# Tuning an antibody against dynein light chain roadblock

The target is dynein light chain roadblock: QAEVEETLKRLQSQKGVQGIIVVNTEGIPIKSTMDNSTTTQYANLMHNFILKARSTVREIDPQNDLTFLRIRSKKNEIMVAPDKDYFLIVIQNPTE

The starting antibody Fv, with heavy (HC) and light (LC) chains each numbered sequentially: VH: EVQLVESGGVLVKPGGSLKLSCAASGFTDTIYFMSWVRQTPEKRLEWVATIDAIEDSIYYTDDVKGRFTVSRDNARNNLFLQMSHLRSEDTGIYYCSRDLIIETHVFWGRGTTLTVSS VL: DIQMTQSPTSLSVSVGETVTITCRISENTDHFIAWYQQKEGKSPQLLVYAAKNLADGVPSRFSGSGSGTQYSLKINSLQSEDFGNYYCQHDDPSSTTFGGGTKVEIK

Structure prediction before any mutation:
């Protein structure tokens, strides 16, 4: 919860947030600023991606753990920040 | 201490207009929904409108589209519901609520009573 | 568009009994179902969100379940403070619907 709140504080100083989704440790969305179908799509896809990213980081170094994932595309940036009980998914405008 | 206080509910004749207010104080959250929900005399809960705090998108239930308008003051301390063409079925207790998305808390005011009757 | 049928409309029960309230949704929907408790003269209070998650501070005797078109709120070993009205809600920022309510009263 504290890392999620810290991330949200940083987002307050940034423009261009398109959506925010809170996802539990099982990958199930529990809160969202976006409509339900979009929320479910992002949560499902990012959960699978996070699991793969986390295993990759740990396979490279078993003493390491993923703390932050950022995916930048032409139209947006998807940021995932894990907390002890939740994942935060933020969809925002690309930073340029 | 956080608080939501609705005001402005009165007796209005059908066809009339009225503006309700919801004053928010003590909140420090920046990511939330604010909603208007009304409770009929039969105790049914009916969603009226929602505004998100991030993009200021406003959503209305179909029944009130074209008749009700949500707005906020510049400081975002007050949420308003401007109502026109009021009908008897608009009668009820109007609550405002604030959903603190991250904290999984929803705060509700105590409501303000609107009666639409000849 | 979304219609929610909540049953039963009322329950008369004793302290210590287990209560189950159900909510049926007219369309195959997502799991964003919430449950609210409203005591006489008070505003609603959130109990459960996203079908199964207890809101902060809610006793563990409350639990939510369900998927698809059917959802339930269960109160194990009902306490005297649990009497009141209960509402299910399909929670979508662009379109929210409440069930008709269930009155839980002392037998």
């Amino acid at each position: 919860q504290a890392e999620v709140e810290e991330t949200l504080k940083r987002l307050q100083s940034q423009k261009g947030v398109q959506g925010i989704i809170v996802v539990n440790t099982e990958g199930i969305p529990i809160k969202s600023t976006m409509d339900n179908s979009t929320t479910t799509q992002y949560a499902n896809l990012m959960h699978n991606f996070i699991l793969k990213a986390r295993s990759t980081v740990r396979e490279i170094d078993p003493q390491n753990d993923l703390t932050f994932l950022r995916i930048r595309s032409k139209k947006n940036e998807i940021m995932v920040a894990p907390d002890k009980d939740y994942f935060l998914i933020v969809i925002q405008n690309p930073t340029e | 201490e956080v608080q939501l206080v609705e005001s402005g509910g009165v007796l209005v004749k059908p066809g009339g207009s009225l503006k309700l207010s919801c004053a928010a104080s003590g909140f420090t959250d920046t990511i939330y929904f604010m909603s208007w929900v009304r409770q009929t005399p039969e105790k049914r809960l009916e969603w009226v409108a929602t505004i998100d705090a991030i993009e200021d998108s406003i959503y209305y239930t179909d029944d009130v589209k074209g008749r009700f308008t949500v707005s906020r003051d510049n400081a975002r301390n007050n949420l308003f519901l401007q109502m026109s063409h009021l009908r008897s079925e608009d009668t009820g207790i109007y609550y405002c609520s604030r959903d603190l998305i991250i904290e999984t808390h929803v705060f509700w005011g105590r409501g303000t009573t609107l009666t639409v009757s000849s | 568009d979304i219609q929610m049928t909540q049953s039963p409309t009322s329950l008369s029960v004793s302290v210590g009994e287990t209560v189950t309230i159900t909510c049926r949704i007219s369309e195959n929907t997502d799991h964003f179902i919430a449950w609210y408790q409203q005591k006489e003269g008070k505003s609603p209070q959130l109990l459960v969100y996203a079908a199964k998650n207890l809101a902060d501070g809610v006793p563990s005797r409350f639990s939510g379940s369900g998927s698809g078109t059917q959802y339930s709120l269960k109160i194990n070993s009902l306490q005297s403070e649990d009497f009141g009205n209960y509402y299910c809600q399909h929670d979508d920022p662009s379109s929210t619907t409440f069930g008709g309510g269930t009155k839980v009263e002392i037998k």

All structures and shifts in binding described here are computed predictions, and none has been checked by experiment.

## The CDR3 loops and CDR-L1

What does HC E103T + LC D92E do to the starting design?

Prediction: The modelled interface improves, and this mutant becomes the reference, the best design so far. In CDR-L3, LC Glu92 still rests against target Asn36 but loses the hydrogen bond that Asp made. HC position 103 has no stable contact either way, so the contacts do not explain the gain.

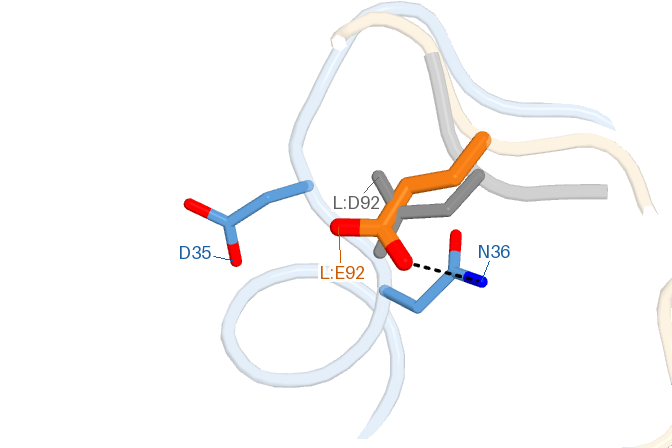
LC D92E beside target Asp35 and Asn36, with the old side chain gray, the new one orange and target residues blue. Dashes in these pictures mark polar contacts in a single prediction; a bond that most other predictions lack is treated as absent in the text.

How does LC H31G fare?

Prediction: It comes out far behind, with no reliable binding pose. LC His31 lies against target Ile28 and Pro29 and hydrogen-bonds to the Pro29 backbone. Glycine has no side chain for either job and may also loosen CDR-L1.

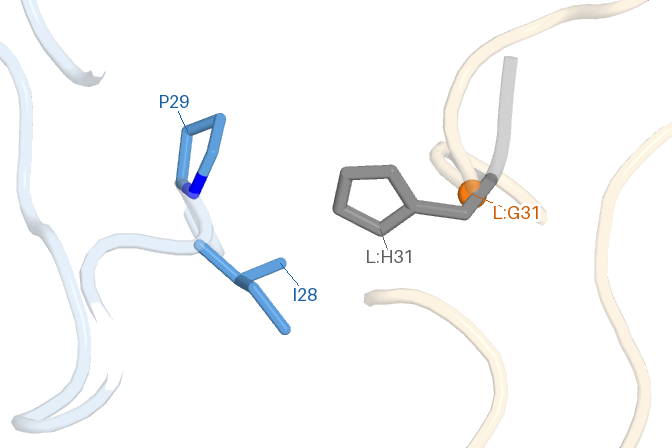
LC H31G with target Ile28 and Pro29.

What about its neighbor, with LC F32N?

Prediction: Binding is predicted to weaken sharply, and the pose becomes uncertain. LC Phe32 covers target Pro29, Ile30, Asn36 and Thr39. A small polar amide is probably a poor substitute for that broad hydrophobic ring.

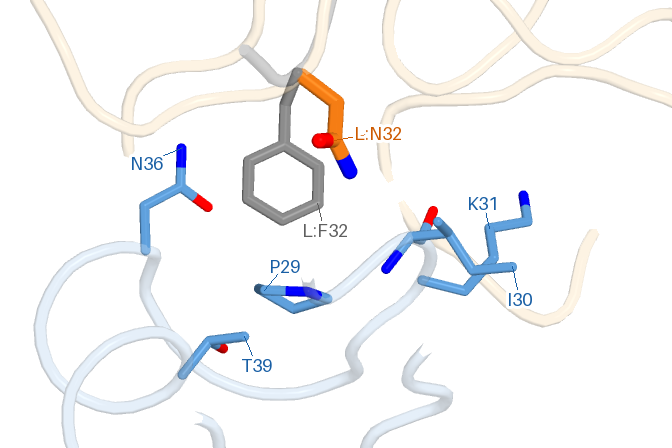
LC F32N, overlaid on the reference pose, near target Pro29, Ile30 and Asn36.

What happens with HC I102H?

Prediction: The modelled interface deteriorates badly, leaving no dependable pose. HC Ile102 in CDR-H3 touches target Leu8 and Ile20, aliphatic partners that likely suit it better than a polar imidazole.

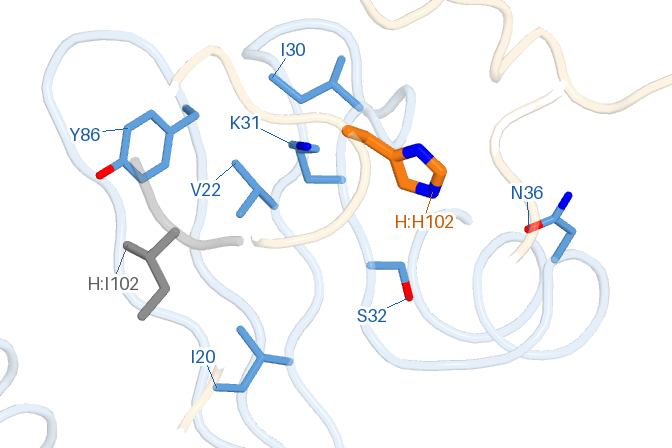
HC I102H, overlaid on the reference pose, near target Ile20, Val22 and Lys31.

## Around target Asn36

What is the effect of LC H90Q + LC D91T?

Prediction: The mutant falls far behind and cannot be placed reliably. Both original residues only graze target Asn36, so direct contacts explain little. They may help shape CDR-L3.

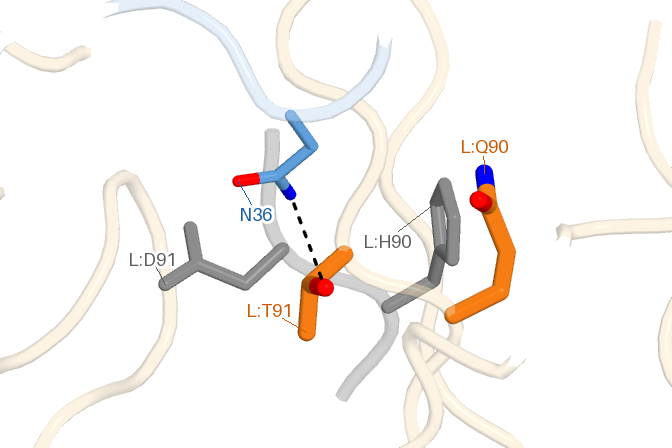
LC H90Q + LC D91T beside target Asn36.

How does LC A50V + LC E92L compare?

Prediction: The pair is predicted to weaken binding greatly, with no settled pose. LC Ala50 in CDR-L2 sits against target Ile30, where valine may crowd, while LC Leu92 replaces an acid next to the polar target Asn36. Either could be responsible.

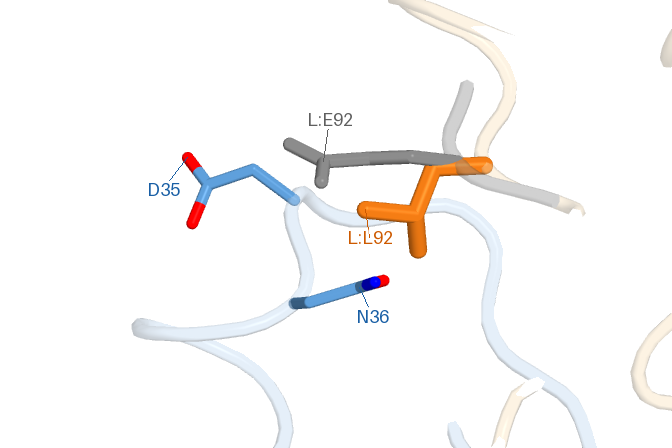
LC E92L, overlaid on the reference pose, with target Asp35 and Asn36.

What does LC D30Y bring?

Prediction: The modelled interface deteriorates severely and the pose is in doubt. LC Asp30 nestles against target Asn36 and hydrogen-bonds to it. A long aromatic side chain probably cannot reproduce that short polar link.

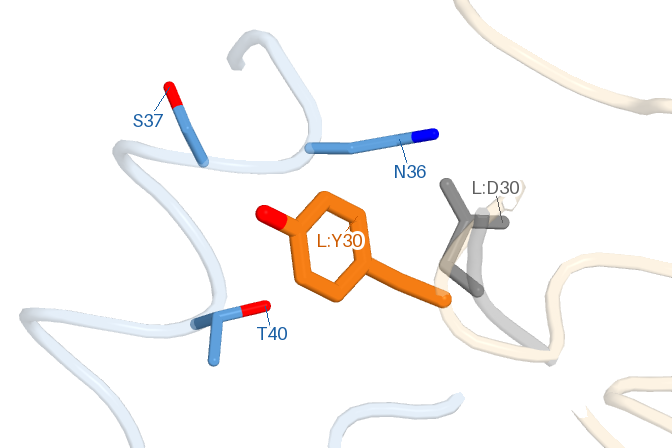
LC D30Y near target Asn36, Ser37 and Thr40.

And HC E55D + HC D99L + LC D30W?

Prediction: This mutant also lands far behind, without a trustworthy pose. It shortens HC Glu55, which touches target Gln18, removes the salt bridge from HC Asp99 to target Lys31, and again replaces Asn36's partner at LC position 30. The individual costs cannot be separated.

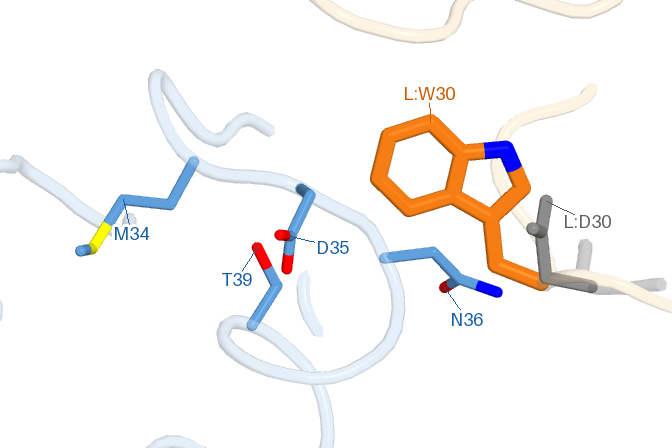
LC D30W near target Asp35, Asn36 and Thr39.

What does LC E92T do alone?

Prediction: Predicted binding weakens steeply, and no clear pose emerges. LC Glu92 leans on target Asn36. Threonine is polar but short, branched and neutral, which suggests that polarity alone is insufficient here.

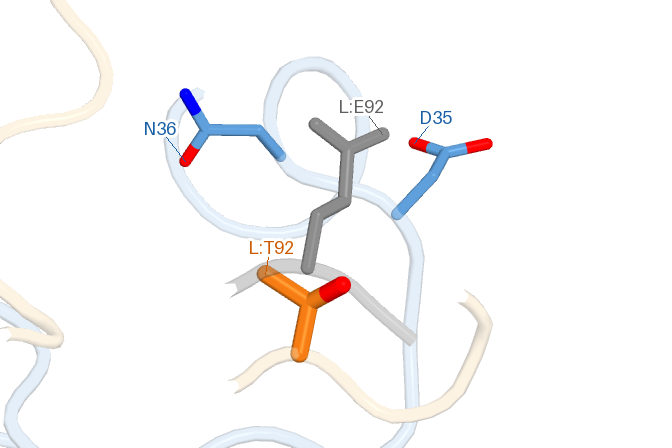
LC E92T with target Asp35 and Asn36.

## CDR-H1 and CDR-L1

How does HC F33L turn out?

Prediction: It comes out far ahead and is the new reference. HC Leu33 touches target Thr33 just as Phe did, but nearby HC Thr30 gains hydrogen bonds to the backbone of target Leu11 and Gln12, and from its own backbone to Gln14. The smaller side chain may let CDR-H1 seat more closely.

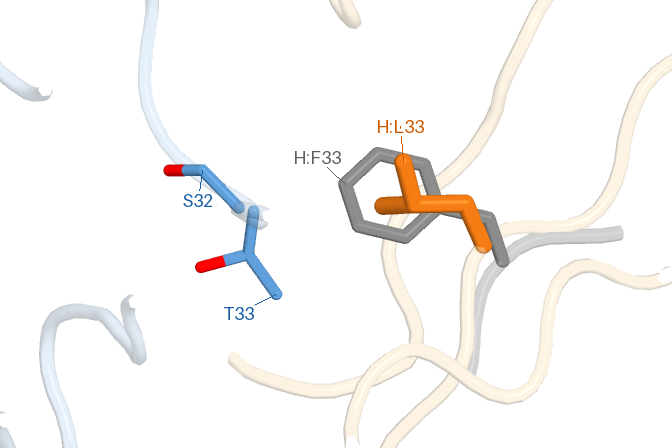
HC F33L beside target Ser32 and Thr33.

What follows from LC F32Y?

Prediction: The modelled interface deteriorates sharply, with no convincing pose. LC Phe32 fits against target Pro29, Ile30 and Asn36, and tyrosine adds only a hydroxyl. Given the asparagine result, this site seems sensitive to both shape and polarity.

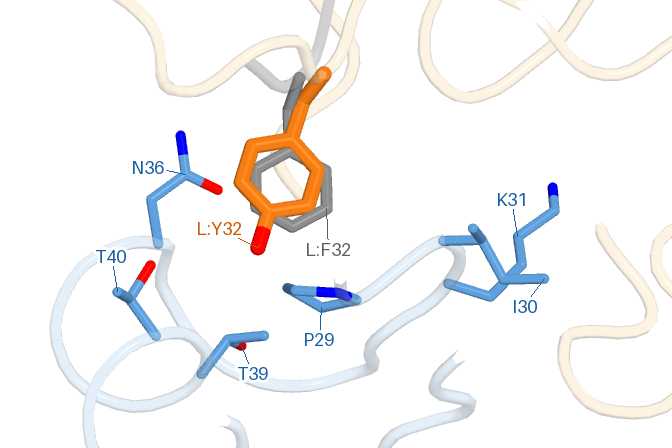
LC F32Y among target Pro29, Ile30, Asn36 and Thr39.

What about HC I31P + LC F32L + LC N53E?

Prediction: Together they are predicted to weaken binding greatly, leaving the pose unresolved. HC Ile31 contacts target Leu11 and Ile20, and proline may distort its loop. LC position 32 loses its ring, while LC Asn53, which only brushes target Ile30, becomes charged. No single change can be blamed.

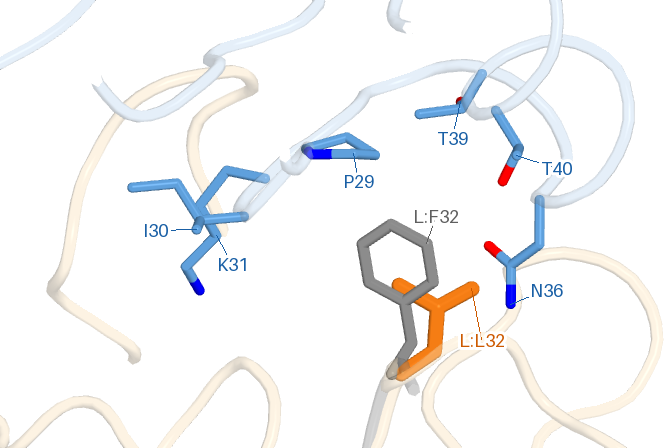
LC F32L, overlaid on the reference pose, near target Pro29, Ile30 and Asn36.

Where does HC D99L + LC H31Q + LC F32K land?

Prediction: Far behind the reference, with no credible pose. The salt bridge to target Lys31 is removed, and both LC rings around target Pro29 give way to flexible polar chains. Any of these losses could matter.

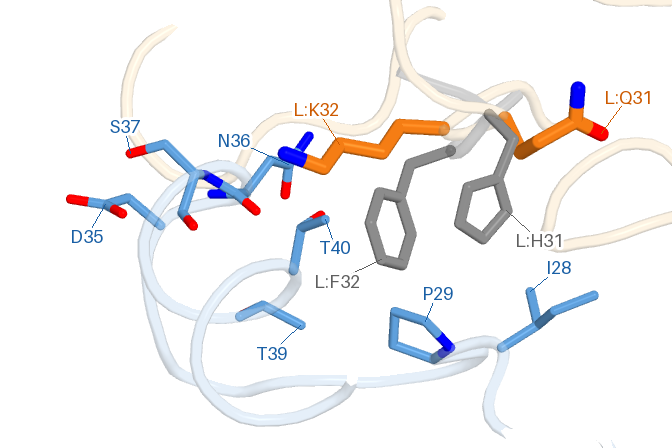
LC H31Q + LC F32K, overlaid on the reference pose, near target Ile28, Pro29 and Asn36.

What results from HC I31W + HC I101M?

Prediction: The modelled interface deteriorates greatly. HC Trp31 adds target Leu8, Gln12 and Val17 to its Leu11 and Ile20 contacts, and HC Met101 extends from target Thr33 to Lys31 and Ser32. Yet HC Thr30 loses its hydrogen bonds to target Leu11, Gln12 and Gln14. The extra bulk may displace CDR-H1, costing more than the wider contact repays.

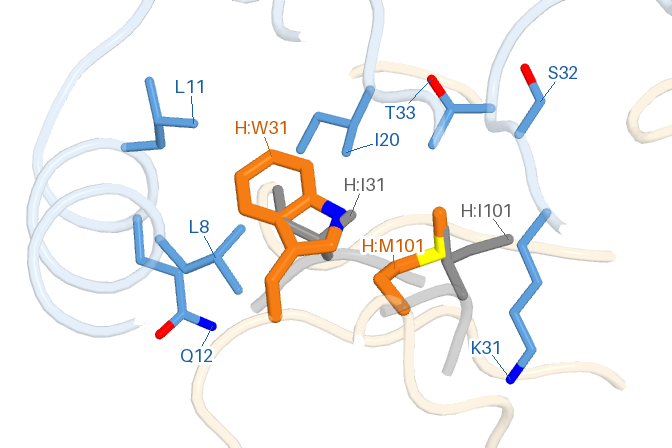
HC I31W + HC I101M with target Leu11, Ile20, Lys31 and Thr33.

## The heavy-chain loops and their light-chain partners

How does HC A53N + LC D30L perform?

Prediction: It finishes far behind. LC Leu30 touches target Asn36 and Thr39 but cannot make Asp's hydrogen bond, and HC Asn53 in CDR-H2 loses alanine's faint contact with target Gln14. HC Thr30 again loses its hydrogen bonds, which new contacts from LC Phe32 and LC Glu92 apparently fail to offset.

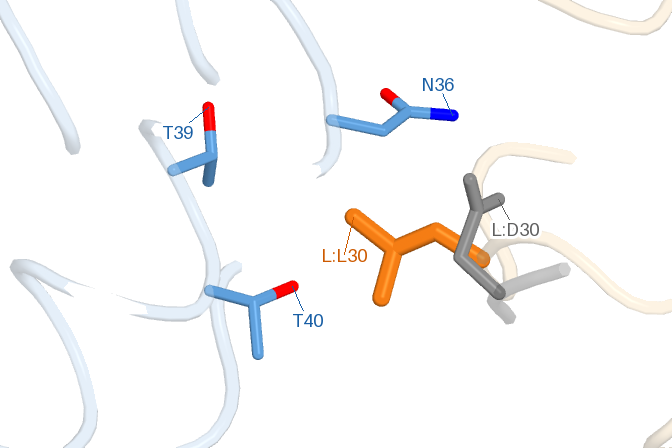
LC D30L near target Asn36, Thr39 and Thr40.

What comes of HC I31V + HC H105S + LC E92D?

Prediction: The combination is predicted to strengthen binding and becomes the reference. The smaller HC Val31 keeps target Leu11 and Ile20. LC Asp92, the starting residue, keeps Glu's contacts with target Asp35 and Asn36 and adds a hydrogen bond to the Asn36 backbone. HC Asp99 also packs against target Lys31, while HC position 105 has no stable contact before or after. The credit cannot be assigned to one change.

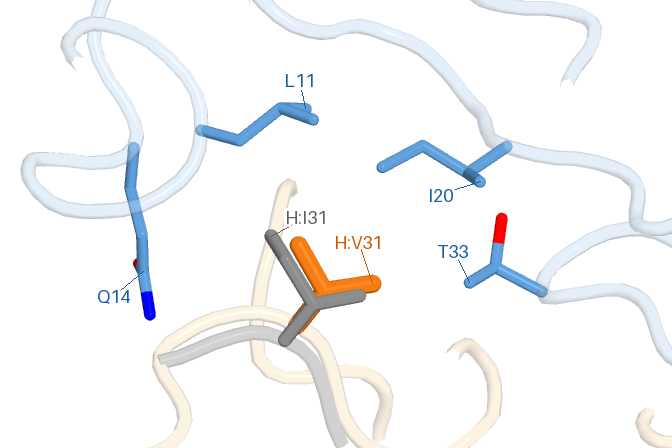
HC I31V among target Leu11, Gln14, Ile20 and Thr33.

What does HC V31I + HC L33F + HC E55G do?

Prediction: The modelled interface deteriorates heavily, and the pose is unreliable. Larger side chains return beside target Leu11, Ile20 and Thr33, and glycine removes the side chain that touched target Gln18. Undoing HC F33L plausibly contributes, though it is not isolated here.

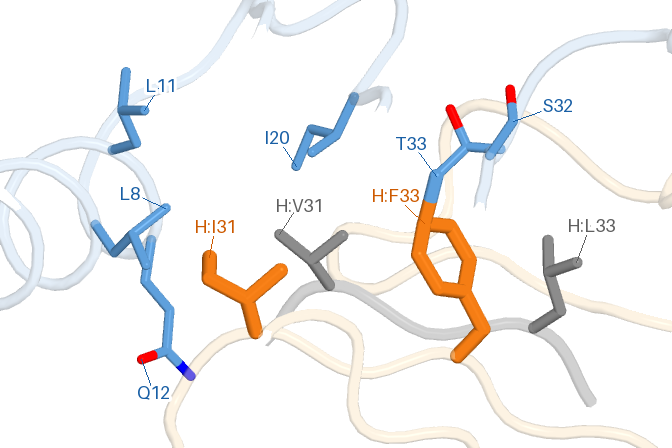
HC V31I + HC L33F near target Leu11, Ile20 and Thr33.

And HC L33Y + HC A53S + HC S57N?

Prediction: This mutant comes out far behind. HC Tyr33 gives up leucine's contact with target Thr33 and only skims Ser32. The backbones of HC Ser53 and HC Thr30 lose their hydrogen bonds to target Gln14, and HC position 57 makes no lasting contact either way. As with Phe, a ring at HC position 33 may hinder close seating.

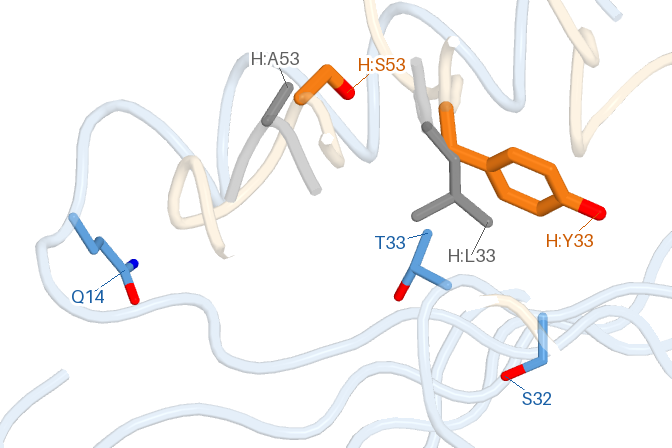
HC L33Y + HC A53S with target Gln14, Ser32 and Thr33.

## The whole interface

The best design carries HC I31V + HC F33L + HC E103T + HC H105S, with LC position 92 back at Asp. It comes out far ahead of the start in the prediction, with a confidently modelled interface.

Its sequence is: VH: EVQLVESGGVLVKPGGSLKLSCAASGFTDTVYLMSWVRQTPEKRLEWVATIDAIEDSIYYTDDVKGRFTVSRDNARNNLFLQMSHLRSEDTGIYYCSRDLIITTSVFWGRGTTLTVSS VL: DIQMTQSPTSLSVSVGETVTITCRISENTDHFIAWYQQKEGKSPQLLVYAAKNLADGVPSRFSGSGSGTQYSLKINSLQSEDFGNYYCQHDDPSSTTFGGGTKVEIK

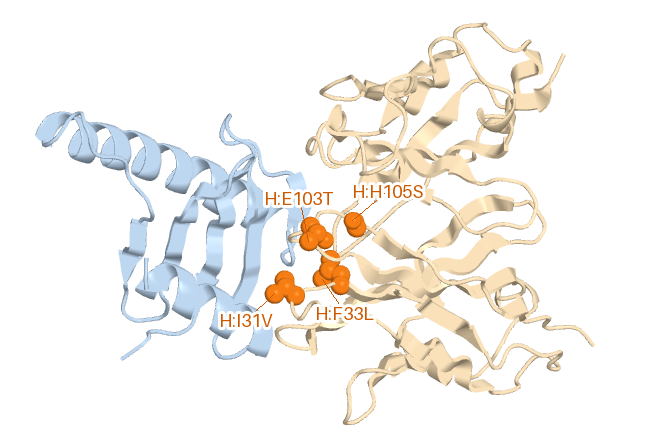
The final complex, with the target pale blue, the binder pale orange and side chains that differ from the start as orange spheres.

On the heavy chain, the predictions favor compact aliphatic side chains: Val31 against target Leu11 and Ile20, and Leu33 against target Thr33. These accompany hydrogen bonds from HC Thr30 to target Leu11, Gln12 and Gln14, and from the HC Ala53 backbone to Gln14. HC Ile54 and Ile101 add hydrophobic contact around target Thr33, and HC Asp99 supplies the acid for target Lys31. HC position 102 prefers Ile to His, although it lacks a steady contact in the final model.

On the light chain, they favor His31 and Phe32 over target Ile28, Pro29 and Ile30, with a small Ala50 alongside. Target Asn36 is best served by acidic hydrogen-bonding partners: Asp at LC position 30, and Asp or Glu at LC position 92.

The predictions argue against aromatic bulk at HC positions 31 and 33, replacing either CDR-L1 ring, and giving up the acids facing target Lys31 and Asn36, though some of this rests on combined changes. Broader contact does not pay off in the mutants that lose the hydrogen bonds of CDR-H1.